User: Which surface of cytochrome C from Pseudomonadota does this nanobody cover?

Target: MRATPTKPILALTLASLLGACAHPGRHEQEAAGFVPGLGEIMAQTATRHAKLWFAGQAQNWALAAYEVDELHEGIEDAGKYHPTHKDIRQPIPDLLAQYLDQPLAALDQAVKTKNQQAFIANYDKLTAACNACHQATEFGFNVVVRPSFNPFANQAF

Starting nanobody: EVQLVESGGGQVETGGSLRLSCQASGSLSDFRYVAWFRQRPGKEREFVATIYIKSNSTTYGSSVKGRFTISRDNAKSTVYLQMNSLKPEDTAVYYCYAYRRGEGSWGQGTQVTVSS

Backbone model:
Amino acid sequence: MRATPTKPILALTLASLLGACAHPGRHEQEAAGFVPGLGEIMAQTATRHAKLWFAGQAQNWALAAYEVDELHEGIEDAGKYHPTHKDIRQPIPDLLAQYLDQPLAALDQAVKTKNQQAFIANYDKLTAACNACHQATEFGFNVVVRPSFNPFANQAF
Amino acid sequence: EVQLVESGGGQVETGGSLRLSCQASGSLSDFRYVAWFRQRPGKEREFVATIYIKSNSTTYGSSVKGRFTISRDNAKSTVYLQMNSLKPEDTAVYYCYAYRRGEGSWGQGTQVTVSS
Repeated sequence: MRATPTKPILALTLASLLGACAHPGRHEQEAAGFVPGLGEIMAQTATRHAKLWFAGQAQNWALAAYEVDELHEGIEDAGKYHPTHKDIRQPIPDLLAQYLDQPLAALDQAVKTKNQQAFIANYDKLTAACNACHQATEFGFNVVVRPSFNPFANQAF
Repeated sequence: EVQLVESGGGQVETGGSLRLSCQASGSLSDFRYVAWFRQRPGKEREFVATIYIKSNSTTYGSSVKGRFTISRDNAKSTVYLQMNSLKPEDTAVYYCYAYRRGEGSWGQGTQVTVSS
């Protein structure tokens, strides 16, 4: 004797909607969701490159170490999320390592030893390596330079 | 300070294989990455391969890709470079480099000599 089960169906659908809003669908969508483009990662890397210069010039070696670490993270993320890009034939992570790993290691040492002269020399080598990679991949119109002025009105160095 | 000890270098014929080891004095989990560099006679130190510790991602220099493989054993705090199809131009001192925030450390190097 089951006459009409209409009310339980309505409650079940409401619980399903609440579950869908709070649980696995969000988790899976977030995992597949936002990945910044290579250009966005490079824009962030450009900011870190500029802040690193002013940190080293101010001999704020703690901030310099932080900014170098942020450069390493950005390079790792660029290769991880963008293993290929446009018509570039070589894998991006291999290119980044080939051009940047040596100058970054030298810069790490200059910051560790708090050596401003080595810092300046290896900063310029890193900058040249950034441009060499851009030239080799036909993106030579993207020229990175040593900052000529401090644009960070809200950062103490 | 982190100590890095390279081993496994030696002399081998063209087409042969060697496996280099880099043992760290602490846990590998402390590093962002470990890399191999080499210095060929009369040349500057150059990049060979990198392994990122958390992601296990690897990268290779163009002259070694497909022939060399970087790997690690966390229990032994050791990173390896398997070198196959060796050529005379692979003759170099091979250096291990380990990086963590604000600190990069070099090993003393191990000689690899590839004869004709």

Reply: A largely helical face, with acidic D69, E76, D94, D101 and D108 alongside H72, P93, A97, A105 and K112. Numbering is sequential along each chain, with no antibody scheme. All structures and binding outcomes here are computed estimates, not measurements.

User: What does the binder replacement E103Q do?

Reply: It is predicted to bind more weakly than the start, which remains the incumbent. In CDR3, E103 rests against target K112, while glutamine makes no lasting contact. Losing a negative charge beside that lysine may explain it.

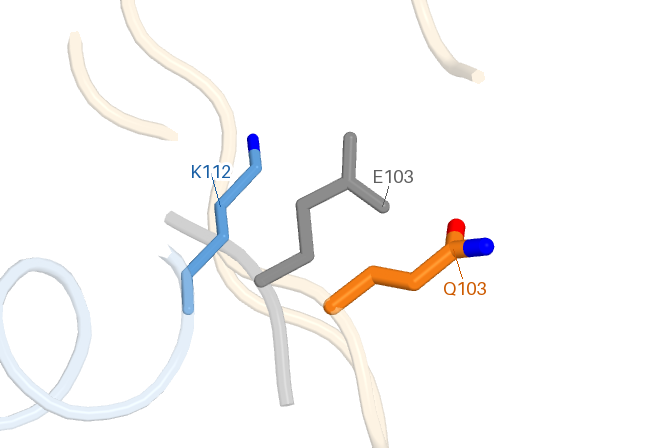
E103Q beside target K112, with the old side chain gray, the new one orange and the target blue. In every panel, a dashed line is a polar contact in that particular model; a bond that most other predictions lack is treated as absent in the text.

User: How about T59L/G102V?

Reply: This candidate is predicted to bind much more weakly. T59 in CDR2 lies against target P93 and A97, and G102 in CDR3 grazes target A65. The pair yields no reliable binding arrangement, and either replacement could be responsible.

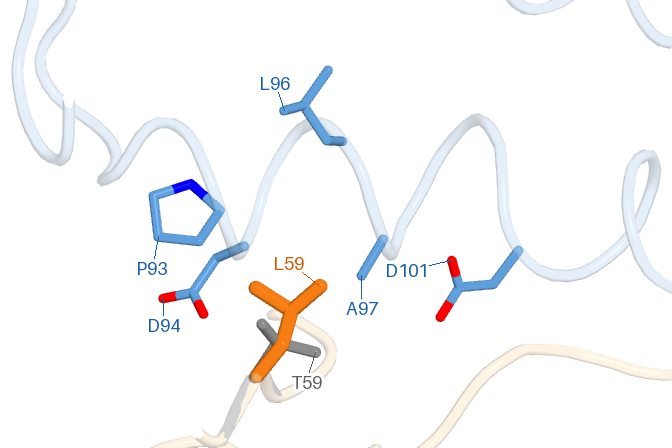
T59L overlaid on the incumbent's pose, near target P93, D94, L96, A97 and D101.

User: And Y99P?

Reply: Much weaker binding is predicted, with no dependable placement on the target. Y99 in CDR3 hydrogen-bonds to target D69 and leans on H72 and D108. Proline lacks that reach and polar tip, and may also distort the loop.

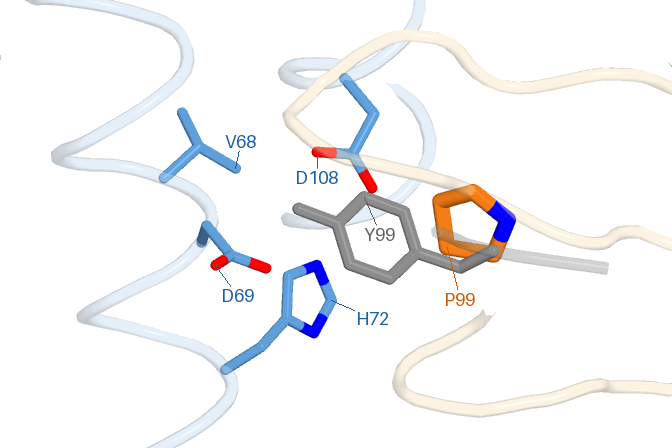
Y99P with target V68, D69, H72 and D108.

User: What happens with R101K?

Reply: Predicted binding is about unchanged, so the incumbent stays. R101 in CDR3 lies against target Y66 and forms a salt bridge with D69, which lysine only brushes. That bridge seems dispensable, at least while the positive charge remains.

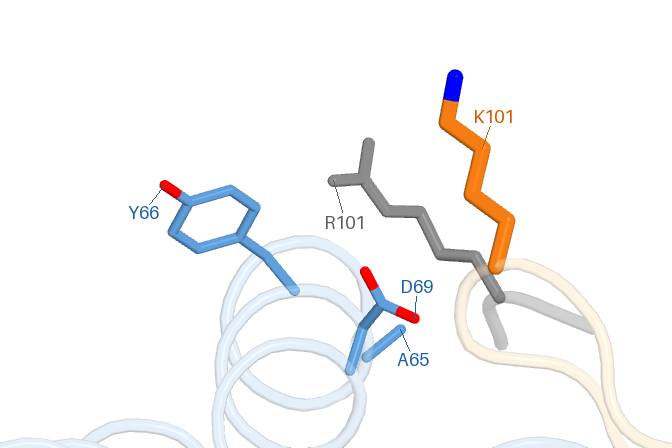
R101K near target A65, Y66 and D69.

User: What about T50A/G102P?

Reply: The pair is predicted to bind far more weakly, and its position becomes uncertain. Alanine removes the CDR2 hydroxyl that hydrogen-bonds to target D101, while proline stiffens CDR3 beside target A65. Their effects cannot be separated here.

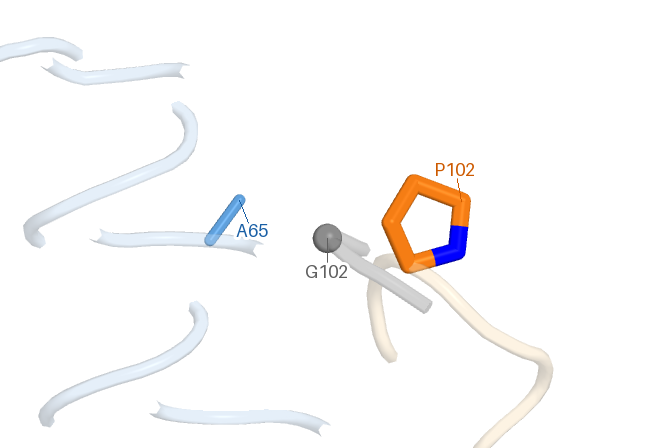
G102P beside target A65.

User: How does Y33A fare?

Reply: It is predicted to bind more tightly and becomes the incumbent. Y33 in CDR1 sits against target H72, whereas alanine has no persistent contact. Meanwhile, binder Y99 gains a hydrogen bond to the backbone of target D69, so removing the ring may let CDR3 settle better.

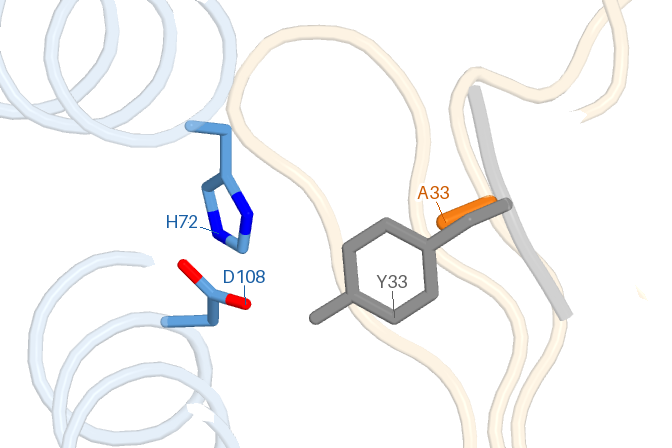
Y33A with target H72 and D108.

User: What does G102Y do on that background?

Reply: The prediction is much weaker binding, with no credible docked position. Glycine only skims target A65, yet tyrosine alone is enough to upset the complex. Together with the valine and proline candidates, this suggests a need for glycine's small size or backbone freedom.

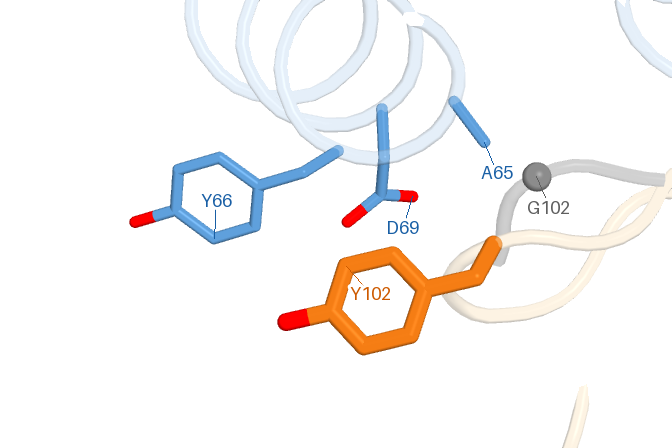
G102Y near target A65, Y66 and D69.

User: And G104L?

Reply: This too is predicted to bind far more weakly. The backbone of G104 in CDR3 hydrogen-bonds to target K112, and with leucine no trustworthy arrangement emerges. A branched, oily side chain may suit these polar surroundings poorly.

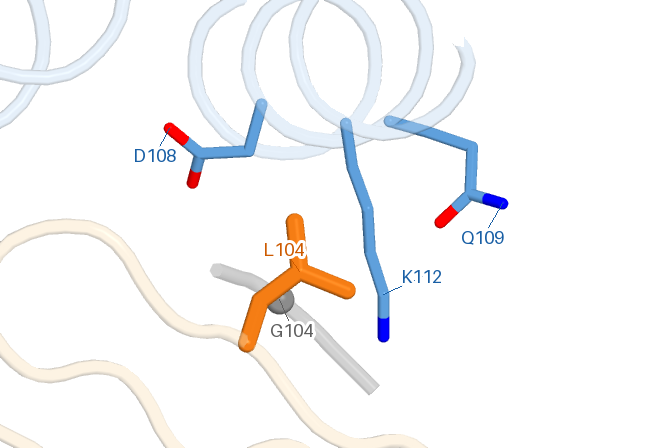
G104L with target D108, Q109 and K112.

User: What about Y99R/G104N?

Reply: Tighter binding is predicted, making this the incumbent. R99 gives up tyrosine's contacts with target D69 and D108 but stays against H72 and now hydrogen-bonds to it. N104 keeps the backbone bond to K112, rests on D108 and hydrogen-bonds to its backbone. Elsewhere, binder R32 stops packing against target H72 and E73, and binder S55 loses a hydrogen bond to E76. The new polar contacts plausibly outweigh the losses, though neither replacement can take sole credit.

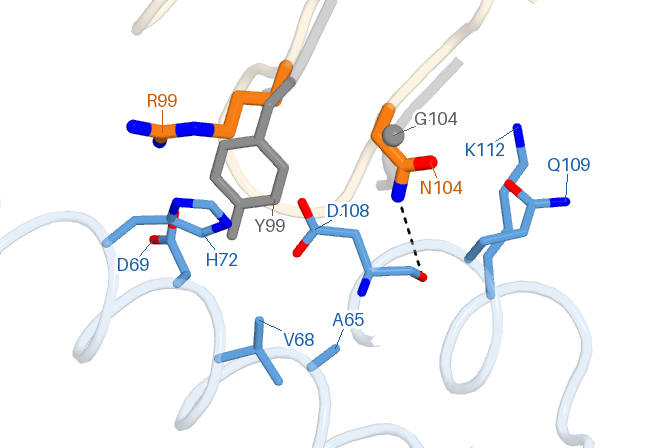
Y99R/G104N among target A65, V68, D69, H72, D108, Q109 and K112.

User: How does T50L/R99F compare?

Reply: It is predicted to bind much more weakly and has no convincing placement. Neither hydrophobic side chain can supply the hydrogen bond it displaces, from T50 to target D101 or from R99 to target H72. Either loss could matter.

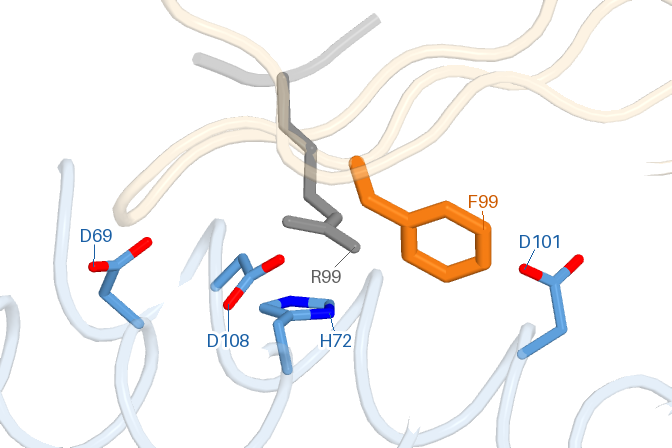
R99F with target D69, H72, D101 and D108.

User: And D30G?

Reply: Predicted binding stays essentially level, and the replacement is not kept. Neither aspartate nor glycine at this CDR1 position holds a contact with the target.

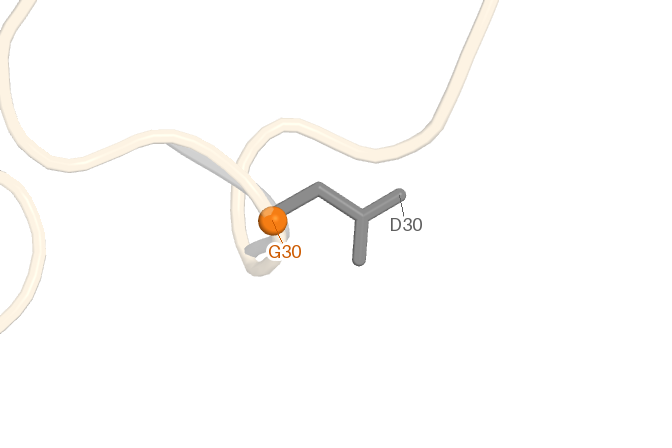
D30G, with no target residue close enough to draw.

User: What does T50I do?

Reply: The candidate is predicted to bind far more weakly. Isoleucine hardly reaches target D101, and the hydrogen bond disappears. Binder T59 also leaves target P93, and binder Y60 loses its backbone bonds to D94 and Q98. Threonine's hydroxyl probably anchors this region, which also fits the alanine and leucine candidates.

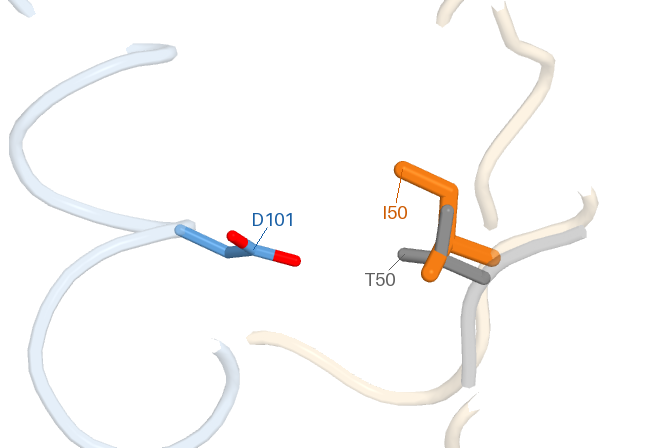
T50I beside target D101.

User: How about Y97L/R101Y?

Reply: Binding is predicted to weaken greatly, leaving the complex poorly defined. Y97 in CDR3 rests on target A105 and D108 and hydrogen-bonds to the latter, which leucine cannot do. Tyrosine at 101 removes the charge that pairs with target D69. How much each contributes is unresolved.

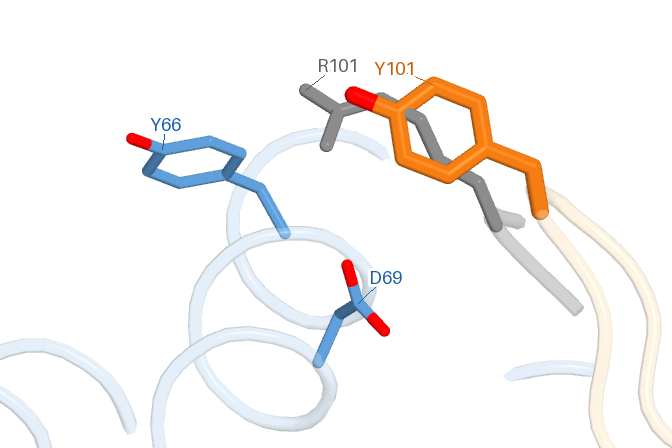
R101Y overlaid on the incumbent's pose, near target Y66 and D69.

User: What happens with R32N?

Reply: Little changes in predicted binding, so R32 stays. This CDR1 arginine forms salt bridges with target D69 and E73, while asparagine keeps no regular contact. The contacts do not explain why that loss costs so little.

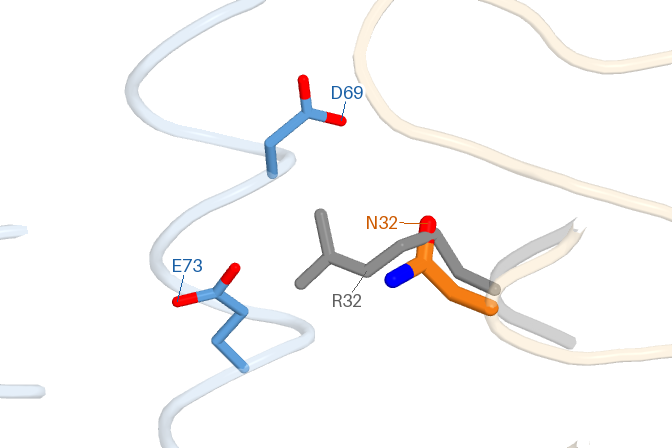
R32N near target D69 and E73.

User: And S57L?

Reply: It is predicted to bind more tightly and takes over as the incumbent. S57 in CDR2 has no stable contact, but leucine packs against target G79 and P93, and binder S55 regains its hydrogen bond to E76. Leucine probably covers a nonpolar patch that serine leaves open.

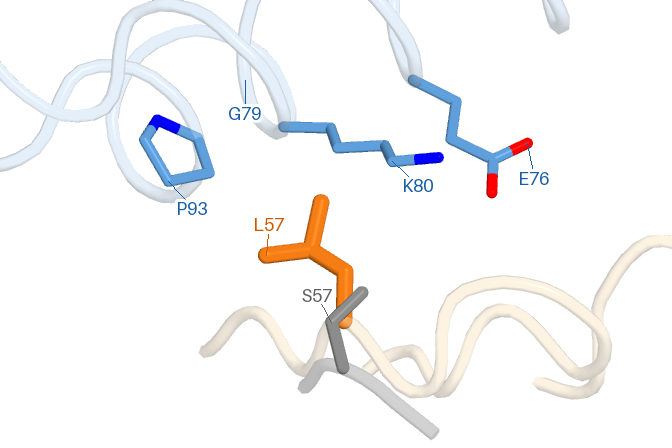
S57L among target E76, G79, K80 and P93.

User: Which design comes out best overall?

Reply: The one carrying Y33A/S57L/Y99R/G104N, which is predicted to bind much more tightly than the start, with a confidently modelled interface.

Its sequence: EVQLVESGGGQVETGGSLRLSCQASGSLSDFRAVAWFRQRPGKEREFVATIYIKSNLTTYGSSVKGRFTISRDNAKSTVYLQMNSLKPEDTAVYYCYARRRGENSWGQGTQVTVSS

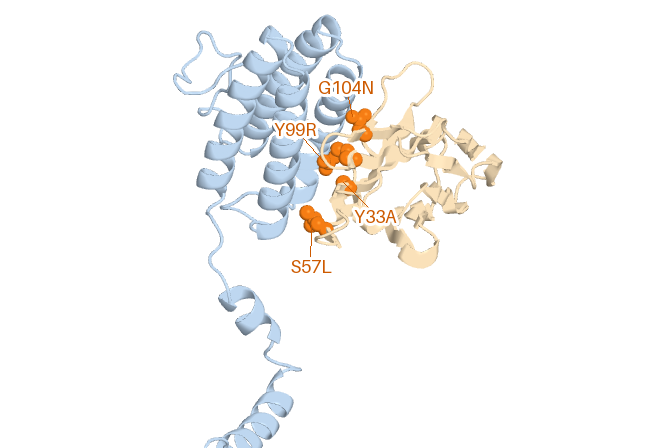
The final complex, with the target pale blue, the binder pale orange and side chains that differ from the start as orange spheres.

User: So what does this target want from a binder?

Reply: The predictions favor well-placed hydrogen-bonding side chains: T50 at target D101, and the R99/N104 pair at target H72 and D108. Y97 also bonds to D108, though its importance is not isolated. They favor leucine at binder position 57 against target G79 and P93, a small residue at 33, glycine at 102 and glutamate at 103 near target K112. Framework F37, F47 and W106, all untested, pack along the target helix from A97 to A105.

They disfavor hydrophobic replacements at 50, leucine at 104, proline at 99 and bulk at 102. Salt bridges to target D69 appear less decisive, since R32N and R101K each leave predicted binding about the same.